The target is an Lrp/AsnC family transcriptional regulator from Staphylococcus.

Target sequence: MPAVRERINKLKDSGIIKNYTIDIDYSALGYDIDIIIEIVIKNNLYKDFKTFIAEQSHVAFCYRISGDSCFLFKARFKTMQDVETFIDILQKYGHTKTHFIFSETV

Starting antibody Fv, numbered sequentially along each chain: VH: EVQLVESGGGVVQPGGSLRLSCVASGFDFLIKQMNWVRQAPGKGLEWVAFVQAISSQKYYAESVRGRFTISRDDSKNTVFLQMDSLRPEDTAIYYCAKLPRLKYQIEDVDIEHHWGQGTLVTVSS VL: QSALTQPASVSGSPGQSITISCTGTSSDIGRLRYVSWYRQHPGEAPKAIIFDRGGVSSGISNRFSGSKFGNTASLTISGLQAEDEADYYCAAGVGIDLYLFGGGTKVTVL

The predicted pose of the binder on its target:
Amino acid sequence: MPAVRERINKLKDSGIIKNYTIDIDYSALGYDIDIIIEIVIKNNLYKDFKTFIAEQSHVAFCYRISGDSCFLFKARFKTMQDVETFIDILQKYGHTKTHFIFSETV
Amino acid sequence: EVQLVESGGGVVQPGGSLRLSCVASGFDFLIKQMNWVRQAPGKGLEWVAFVQAISSQKYYAESVRGRFTISRDDSKNTVFLQMDSLRPEDTAIYYCAKLPRLKYQIEDVDIEHHWGQGTLVTVSS
Amino acid sequence: QSALTQPASVSGSPGQSITISCTGTSSDIGRLRYVSWYRQHPGEAPKAIIFDRGGVSSGISNRFSGSKFGNTASLTISGLQAEDEADYYCAAGVGIDLYLFGGGTKVTVL
Repeated sequence: MPAVRERINKLKDSGIIKNYTIDIDYSALGYDIDIIIEIVIKNNLYKDFKTFIAEQSHVAFCYRISGDSCFLFKARFKTMQDVETFIDILQKYGHTKTHFIFSETV
Repeated sequence: EVQLVESGGGVVQPGGSLRLSCVASGFDFLIKQMNWVRQAPGKGLEWVAFVQAISSQKYYAESVRGRFTISRDDSKNTVFLQMDSLRPEDTAIYYCAKLPRLKYQIEDVDIEHHWGQGTLVTVSS
Repeated sequence: QSALTQPASVSGSPGQSITISCTGTSSDIGRLRYVSWYRQHPGEAPKAIIFDRGGVSSGISNRFSGSKFGNTASLTISGLQAEDEADYYCAAGVGIDLYLFGGGTKVTVL
């Protein structure tokens, strides 16, 4: 087994393997609502939005995308009221399109 | 300018209770998660608890779970730490803090770090 | 909970460079994209060491730099000065619910 450990360490040292992670069942933690949001950022608010979204602990990921929208991100919530509050805050930064995730197919 | 001002520290006997307050100003408190961090005399920093923005979800270090309650009042820009069933090992300076929780590195933005001056809690008979 | 491991102390002479390591014992550092560093002089609250924007730290000397590789983060202090004598802590958020501090490193200027 030493040869396998050394091969894995070489991949980590080169940056090919970044992390080992766990897969969390967020519904078991009470996060029953998953949404994907696309947002078109108002002029002069690009940096402010990036700072805002990077510190939101309920945001799973955020990507800069091509097409009509500037960013696409996923967030998790316990209640619909929290979703509404979050979307209202987002209006400061731009126009949003919200997608509720019903289930994960793969 | 950012300010975090803690209050409510003092001397209490084991088994007693205290409530700490932290009033924030100079930043957008509504969208920021807030933390309590403590430092026992001569010891290092120990994270105690945090409360998320928006959802107000609360999280605790194992050492205080079940005894301490963090909460926030967004209308008053205030975060609280209710400390019950206090023990001598809870003796520390308690800091209110905004600590970064970044999932990825971001270019060209300032990362926010804010600390208060601390309030001393002494649990002693 | 997992701990962030720092050396208990590091020393150097004025003008030298020193490095303080911060190592996760599990996936703590490896799952995190950002590790924070704080300096604490005796009797004071911790102050952040901020590296972004080309390595210039607002409110702290540009002699400080940080890096992360694998599950280890490093803080380097170049041109060591007497004022750098303090306790230094690394810190990171882990998952959705935890925040960890390293045990702290006492820096001594000889």

Every structure and every effect on binding described here comes from computation, and none has been measured.

Trial 1 makes VL p.Gly30Tyr in CDR-L1, and computed binding is essentially unchanged. The parent, here the starting design, has no reliably modelled position on the target. In the variant, the large new ring finds no lasting partner, so the starting design remains the parent.

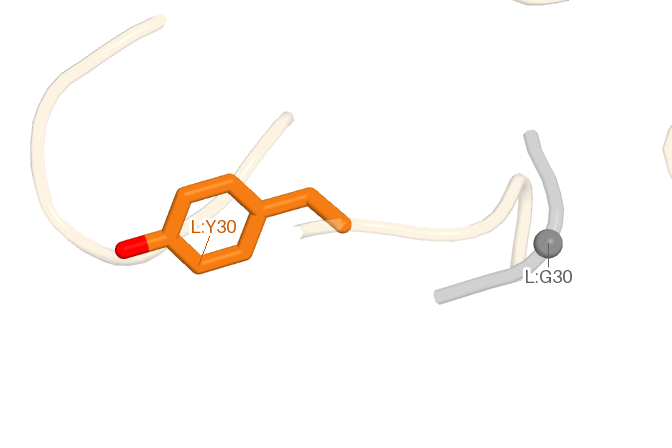
VL p.Gly30Tyr, with the old binder overlaid on the new pose and the old side chain gray, the new orange, and no target residue (blue in these close-ups) near enough to draw. Only one of the repeated predictions is pictured each time, with dashes for its possible hydrogen bonds; a bond that most other predictions lack is treated as absent in the text.

In trial 2, VH p.Ile54Val in CDR-H2 leaves computed binding about where it was. Valine keeps the branched, hydrophobic character of isoleucine with one carbon fewer. Neither version docks convincingly, so there are no dependable contacts to compare, and Ile54 stays.

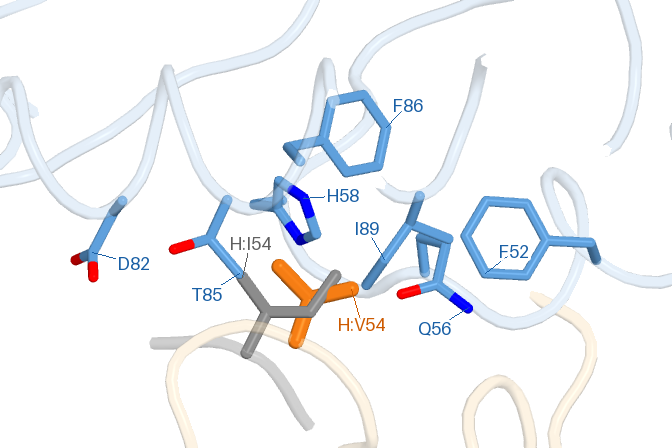
VH p.Ile54Val with target Phe52, His58, Asp82, Thr85, Phe86 and Ile89.

Trial 3 tests VH p.Asp28Leu in CDR-H1, and computed binding goes down. The replacement trades a negative charge for a nonpolar side chain of similar shape. Placement is uncertain before and after, so contacts cannot yet explain the loss. The parent keeps Asp28.

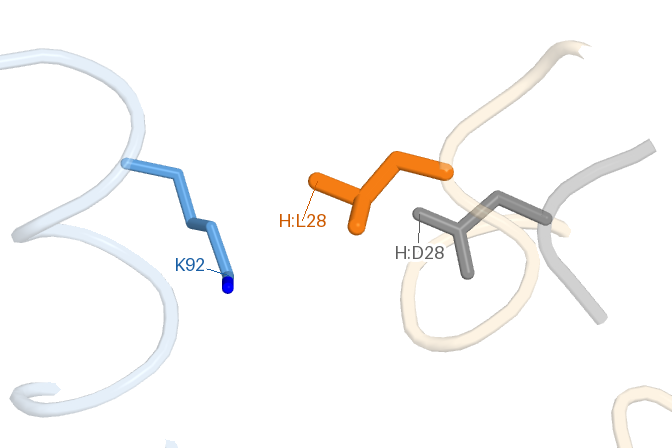
VH p.Asp28Leu with target Lys92.

With VH p.Val109Trp in trial 4, computed binding goes down. A bulky indole may be hard to accommodate at this point in CDR-H3, but that is a guess, since the binding mode remains unresolved. Val109 is retained.

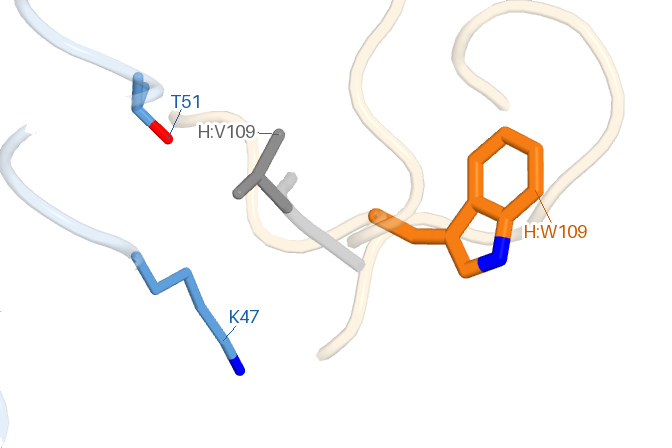
VH p.Val109Trp with target Lys47 and Thr51.

Trial 5 introduces VH p.Tyr104Phe in CDR-H3, and computed binding goes up. Where the parent has no settled pose, Phe104 now rests against target Ile53 and Ala54 in a helix, Val59 in the following loop, and Ala60 and Phe61 in a strand. These residues are all nonpolar, and tyrosine differs from phenylalanine only by a hydroxyl. The likely lesson is that this patch welcomes a ring but offers little to repay burying a polar group. This variant becomes the parent.

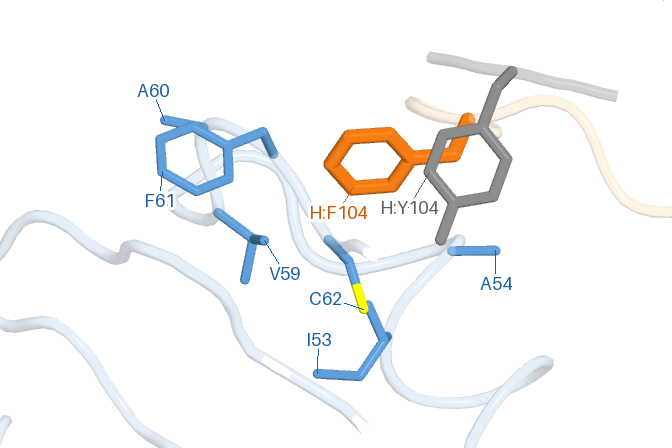
VH p.Tyr104Phe with target Ile53, Ala54, Val59, Ala60, Phe61 and Cys62.

In trial 6, VH p.Gln57Glu in CDR-H2 makes computed binding go up. The old glutamine hydrogen-bonds to target Lys78. Glutamate has nearly the same shape but carries a negative charge, so it forms a salt bridge with that lysine while lying against it, and adds a hydrogen bond to target Tyr31. Matching the charge of an existing neighbor plausibly explains the gain. Glu57 is carried forward.

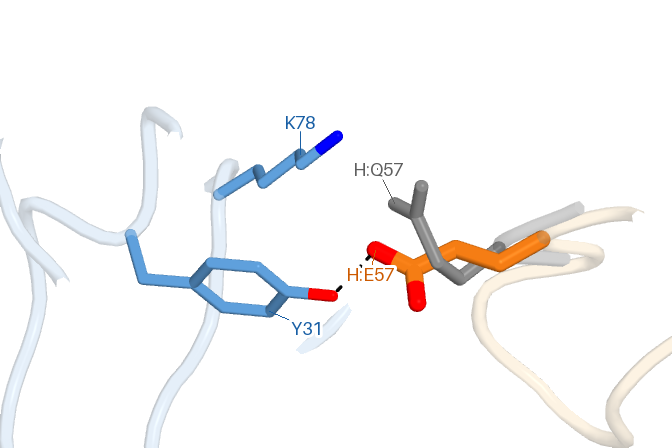
VH p.Gln57Glu with target Tyr31 and Lys78.

Trial 7, VH p.Asp110Thr in CDR-H3, has no clear effect on computed binding. Neither residue touches the target consistently, so removing the charge breaks no interaction across the interface. The parent stands.

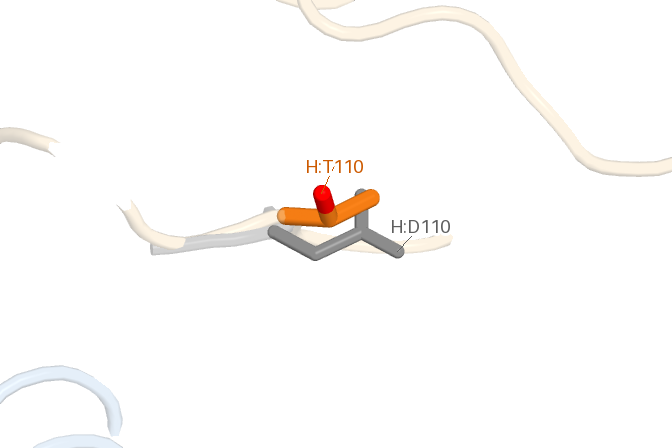
VH p.Asp110Thr, with no target residue close enough to draw.

For trial 8 the replacement is VL p.Asp97Glu in CDR-L3, and computed binding holds level. The acidic side chain grows by one carbon but still has no stable contact with the target. Asp97 stays.

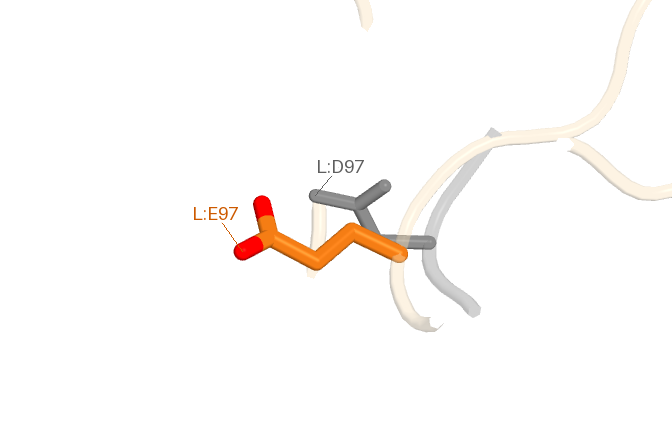
VL p.Asp97Glu, with no target residue within drawing range.

Trial 9 makes VH p.Lys103Asn in CDR-H3, with little change in computed binding. Lys103 forms a backbone-to-backbone hydrogen bond with target Ala54, bonds to the backbones of target Ser57 and Val59, and leans on Ser57. Asparagine keeps none of this, and the binder shifts. VH Leu30 leaves target Ile89, while new hydrogen bonds join the VH Ile31 backbone to target Gln56, VH Gln33 to target Ser57, and VH Gln52 to target Tyr31. Gains and losses may simply cancel, and the parent is kept.

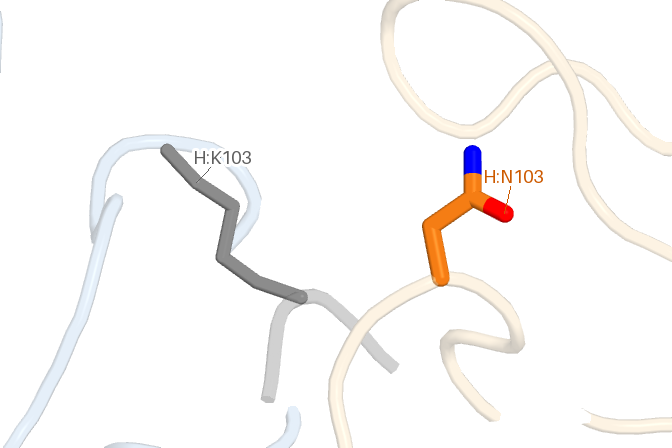
VH p.Lys103Asn, with the old binder overlaid on the new pose and no target residue close enough to draw.

Trial 10 combines VH p.Leu30Val + VH p.Val109Ile, and computed binding stays about the same. In CDR-H1, the shorter Val30 loses the contact leucine has with target Ile89. In CDR-H3, residue 109 moves from target Lys47 to Lys50, which also gains packing from VH Ile106 and a hydrogen bond from the VH Glu107 backbone. VH Gln33 bonds to the backbone of target Glu55, but VH Phe104 slips off target Ala54. The contacts are redistributed without evident benefit, and neither replacement is kept.

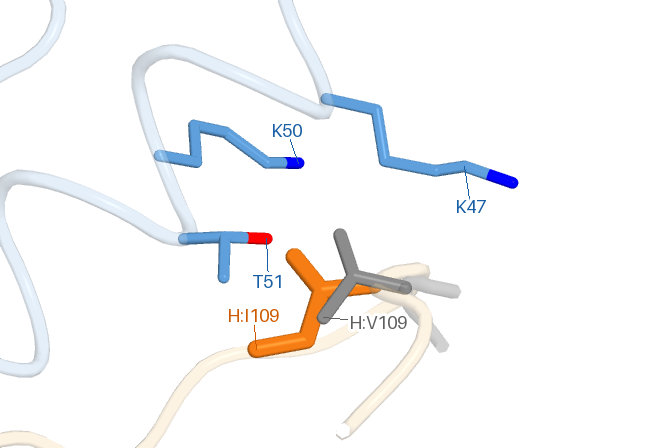
VH p.Val109Ile with target Lys47, Lys50 and Thr51.

In trial 11, VH p.Lys103Met + VL p.Arg31Tyr produces no real movement in computed binding. Methionine preserves the backbone bond to target Ala54 and the packing on Ser57 but, lacking lysine's amine, loses the bonds to the Ser57 and Val59 backbones. In CDR-L1, residue 31 trades a hydrogen bond to the backbone of target Lys18 for packing against target Lys12 and Tyr20. VH Val109 also meets target Thr51. Exchanging these polar contacts for packing appears to break even, so the parent carries on.

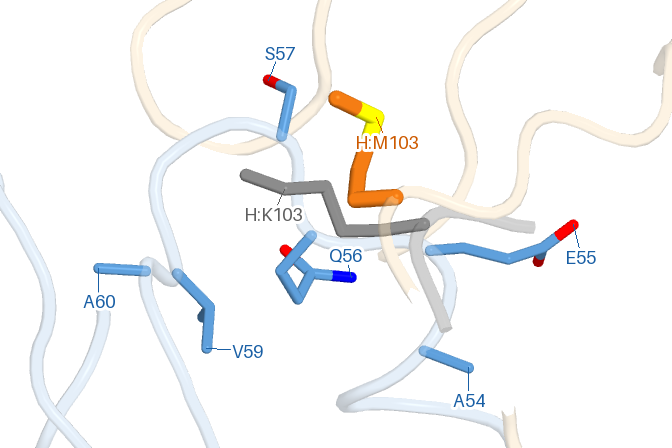
VH p.Lys103Met with target Ala54, Glu55, Gln56, Ser57, Val59 and Ala60.

Trial 12 pairs VH p.Ala53Val + VH p.Lys103Phe, and computed binding goes up sharply. In CDR-H2, Ala53 has no persistent contact, whereas valine reaches a hydrophobic cluster of target Phe52, Phe86 and Ile89. Phe103 retains the backbone bond to target Ala54 and gives up lysine's other hydrogen bonds, spreading its ring across target Glu55, Gln56 and Ser57.

The neighbors adjust too. VH Leu30, Ile31 and Ile54 all release target Ile89, VH Ile31 gains target Lys92, and VH Gln33 and Gln52 both bond to the backbone of target Glu55. Better packing at either site could drive the gain, and this trial alone cannot divide the credit. The double variant becomes the parent.

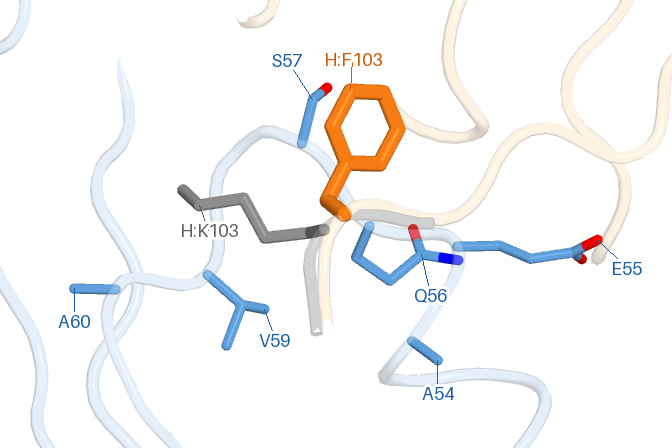
VH p.Lys103Phe with target Ala54, Glu55, Gln56, Ser57, Val59 and Ala60.

Trial 13 makes VH p.Ile31Thr in CDR-H1, and computed binding hardly moves. Isoleucine touches target Phe52 and Lys92, while the smaller threonine holds only Phe52. Elsewhere, VL Arg31 no longer sits near the like-charged target Lys12. The packing on Lys92 seems dispensable, but with nothing gained, Ile31 stays.

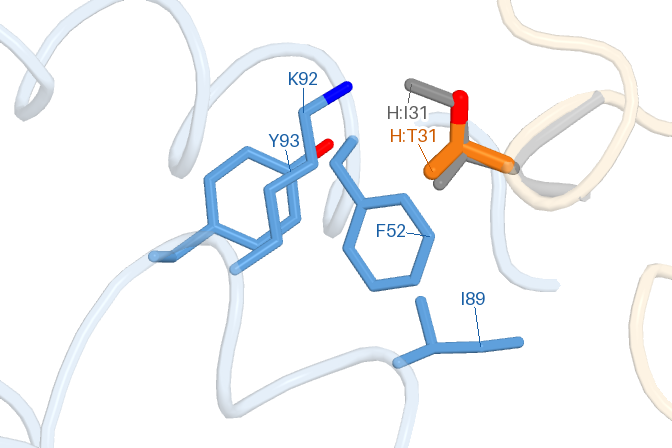
VH p.Ile31Thr with target Phe52, Ile89, Lys92 and Tyr93.

With VL p.Arg31Gly in trial 14, computed binding is much the same. Arginine places its positive charge near target Lys12, and glycine removes that pairing without making any contact. Relieving a repulsion might be expected to help, so this one is probably weak, perhaps screened by water. The parent is unchanged.

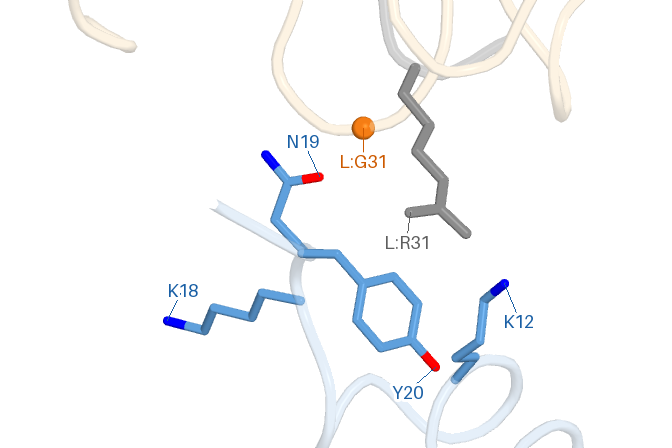
VL p.Arg31Gly with target Lys12, Lys18, Asn19 and Tyr20.

Trial 15 restores an earlier residue with VH p.Phe103Lys, and computed binding goes down. Lysine keeps the backbone bond to target Ala54 and recovers its bonds to the Ser57 and Val59 backbones, but covers only Ser57, leaving Glu55 and Gln56. VH Gln33 loses its bond to target Glu55, VH Val109 touches target Lys47, and VL Arg31 moves away from target Lys12.

Because VH Val53 is still present, this trial isolates a real contribution from Phe103 in the model. Asparagine and methionine brought no gain over lysine in their trials, which suggests that the broad ring matters more than merely removing the charge. Phe103 stays.

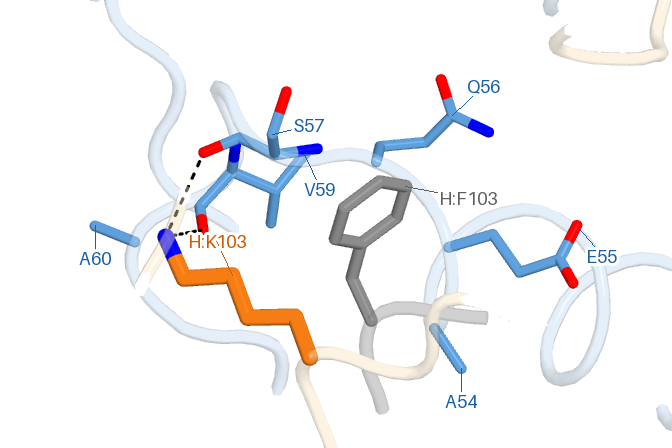
VH p.Phe103Lys with target Ala54, Glu55, Gln56, Ser57, Val59 and Ala60.

In trial 16, VH p.Phe103Gly + VH p.Phe104Met makes computed binding go down steeply. Glycine keeps the backbone bond to target Ala54 but has no side chain to cover Glu55, Gln56 and Ser57. Methionine still touches target Val59 and Phe61 and adds Cys62, yet loses Ala54 and Ala60. VH Gln33 and Gln52 lose contacts with target Glu55 and Gln56, respectively, and VH Glu57 comes near the like-charged target Asp82.

New contacts from VH Val109 to target Lys50 and from the VH Asp110 backbone to target Thr51 do not compensate. Lost aromatic packing is the likely cause, perhaps with added loop flexibility from glycine, though the two replacements cannot be judged separately. Both phenylalanines remain in the parent.

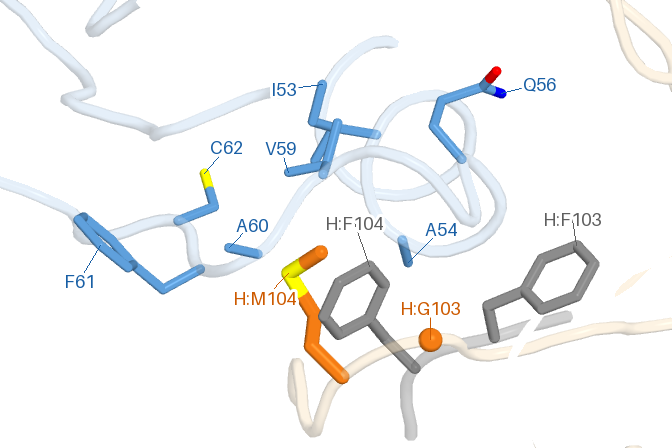
VH p.Phe103Gly + VH p.Phe104Met with target Ile53, Ala54, Gln56, Val59, Ala60, Phe61 and Cys62.

Trial 17 tests VL p.Arg33Leu in CDR-L1, and computed binding shows no appreciable change. Arginine only grazes target Asn19, and leucine makes no lasting contact. VL Arg31 again drifts from target Lys12 without apparent benefit. The replacement is not kept.

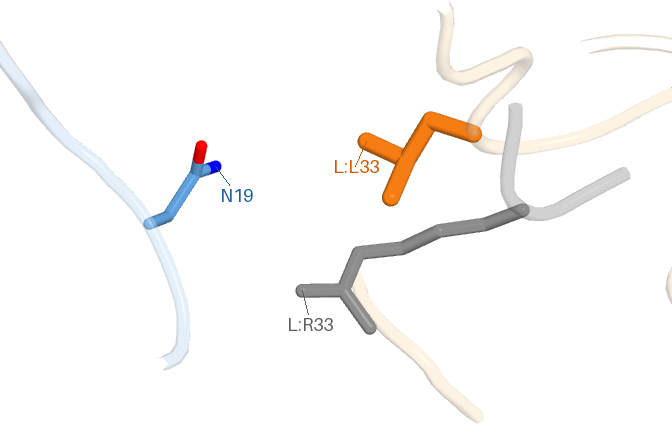
VL p.Arg33Leu with target Asn19.

The best design overall is the one from trial 12, carrying VH p.Ala53Val + VH p.Gln57Glu + VH p.Lys103Phe + VH p.Tyr104Phe. Its computed binding is far above that of the start, and its interface is modelled with confidence.

Final sequence: VH: EVQLVESGGGVVQPGGSLRLSCVASGFDFLIKQMNWVRQAPGKGLEWVAFVQVISSEKYYAESVRGRFTISRDDSKNTVFLQMDSLRPEDTAIYYCAKLPRLFFQIEDVDIEHHWGQGTLVTVSS VL: QSALTQPASVSGSPGQSITISCTGTSSDIGRLRYVSWYRQHPGEAPKAIIFDRGGVSSGISNRFSGSKFGNTASLTISGLQAEDEADYYCAAGVGIDLYLFGGGTKVTVL

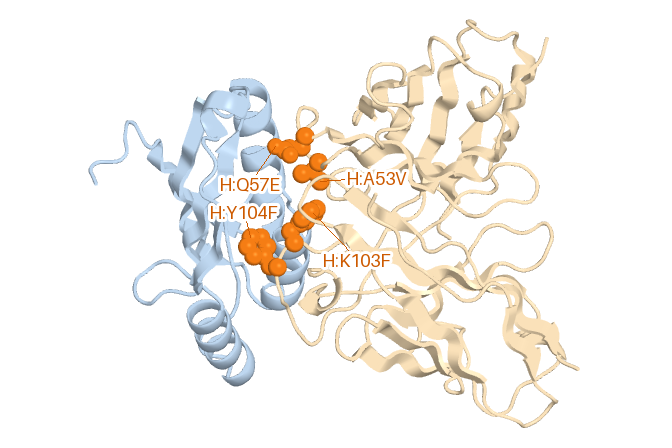
The final complex, with the target pale blue, the binder pale orange, and side chains that differ from the start as orange spheres.

The predictions favor an interface carried by VH, with two neighboring rings in CDR-H3. Position 104 suits phenylalanine, without a hydroxyl, against target Ala54, Val59, Ala60 and Phe61. Position 103 suits a ring lying over target Glu55, Gln56 and Ser57, with its backbone bonded to Ala54. In CDR-H2, branched hydrophobic residues fit the other nonpolar patch: Val53, never tested alone against its parent, meets target Phe52, Phe86 and Ile89, while Ile54 lies against target His58, Phe77, Asp82, Thr85 and Phe86.

Around these patches, the models favor matched polar partners. Glutamate is preferred to glutamine at VH 57, although in the final model it engages target Tyr31 and His58 and no longer bridges to Lys78. VH Asp28 forms a salt bridge with target Lys92, which may explain why leucine fares worse there. VH Lys98 pairs with target Glu55, VH Gln33 and Gln52 bond to that residue's backbone, and VH Ser56 and Tyr59 bond to target Asp82 and Tyr31, respectively.

The predictions argue against giving up the CDR-H3 rings, replacing VH Asp28 with leucine, or putting tryptophan at VH 109, though that last result comes from the poorly docked starting design. The replacements tried in VL and at VH 110 bring no computed gain, so the most promising place to work is where CDR-H2 and CDR-H3 meet the target's nonpolar patches.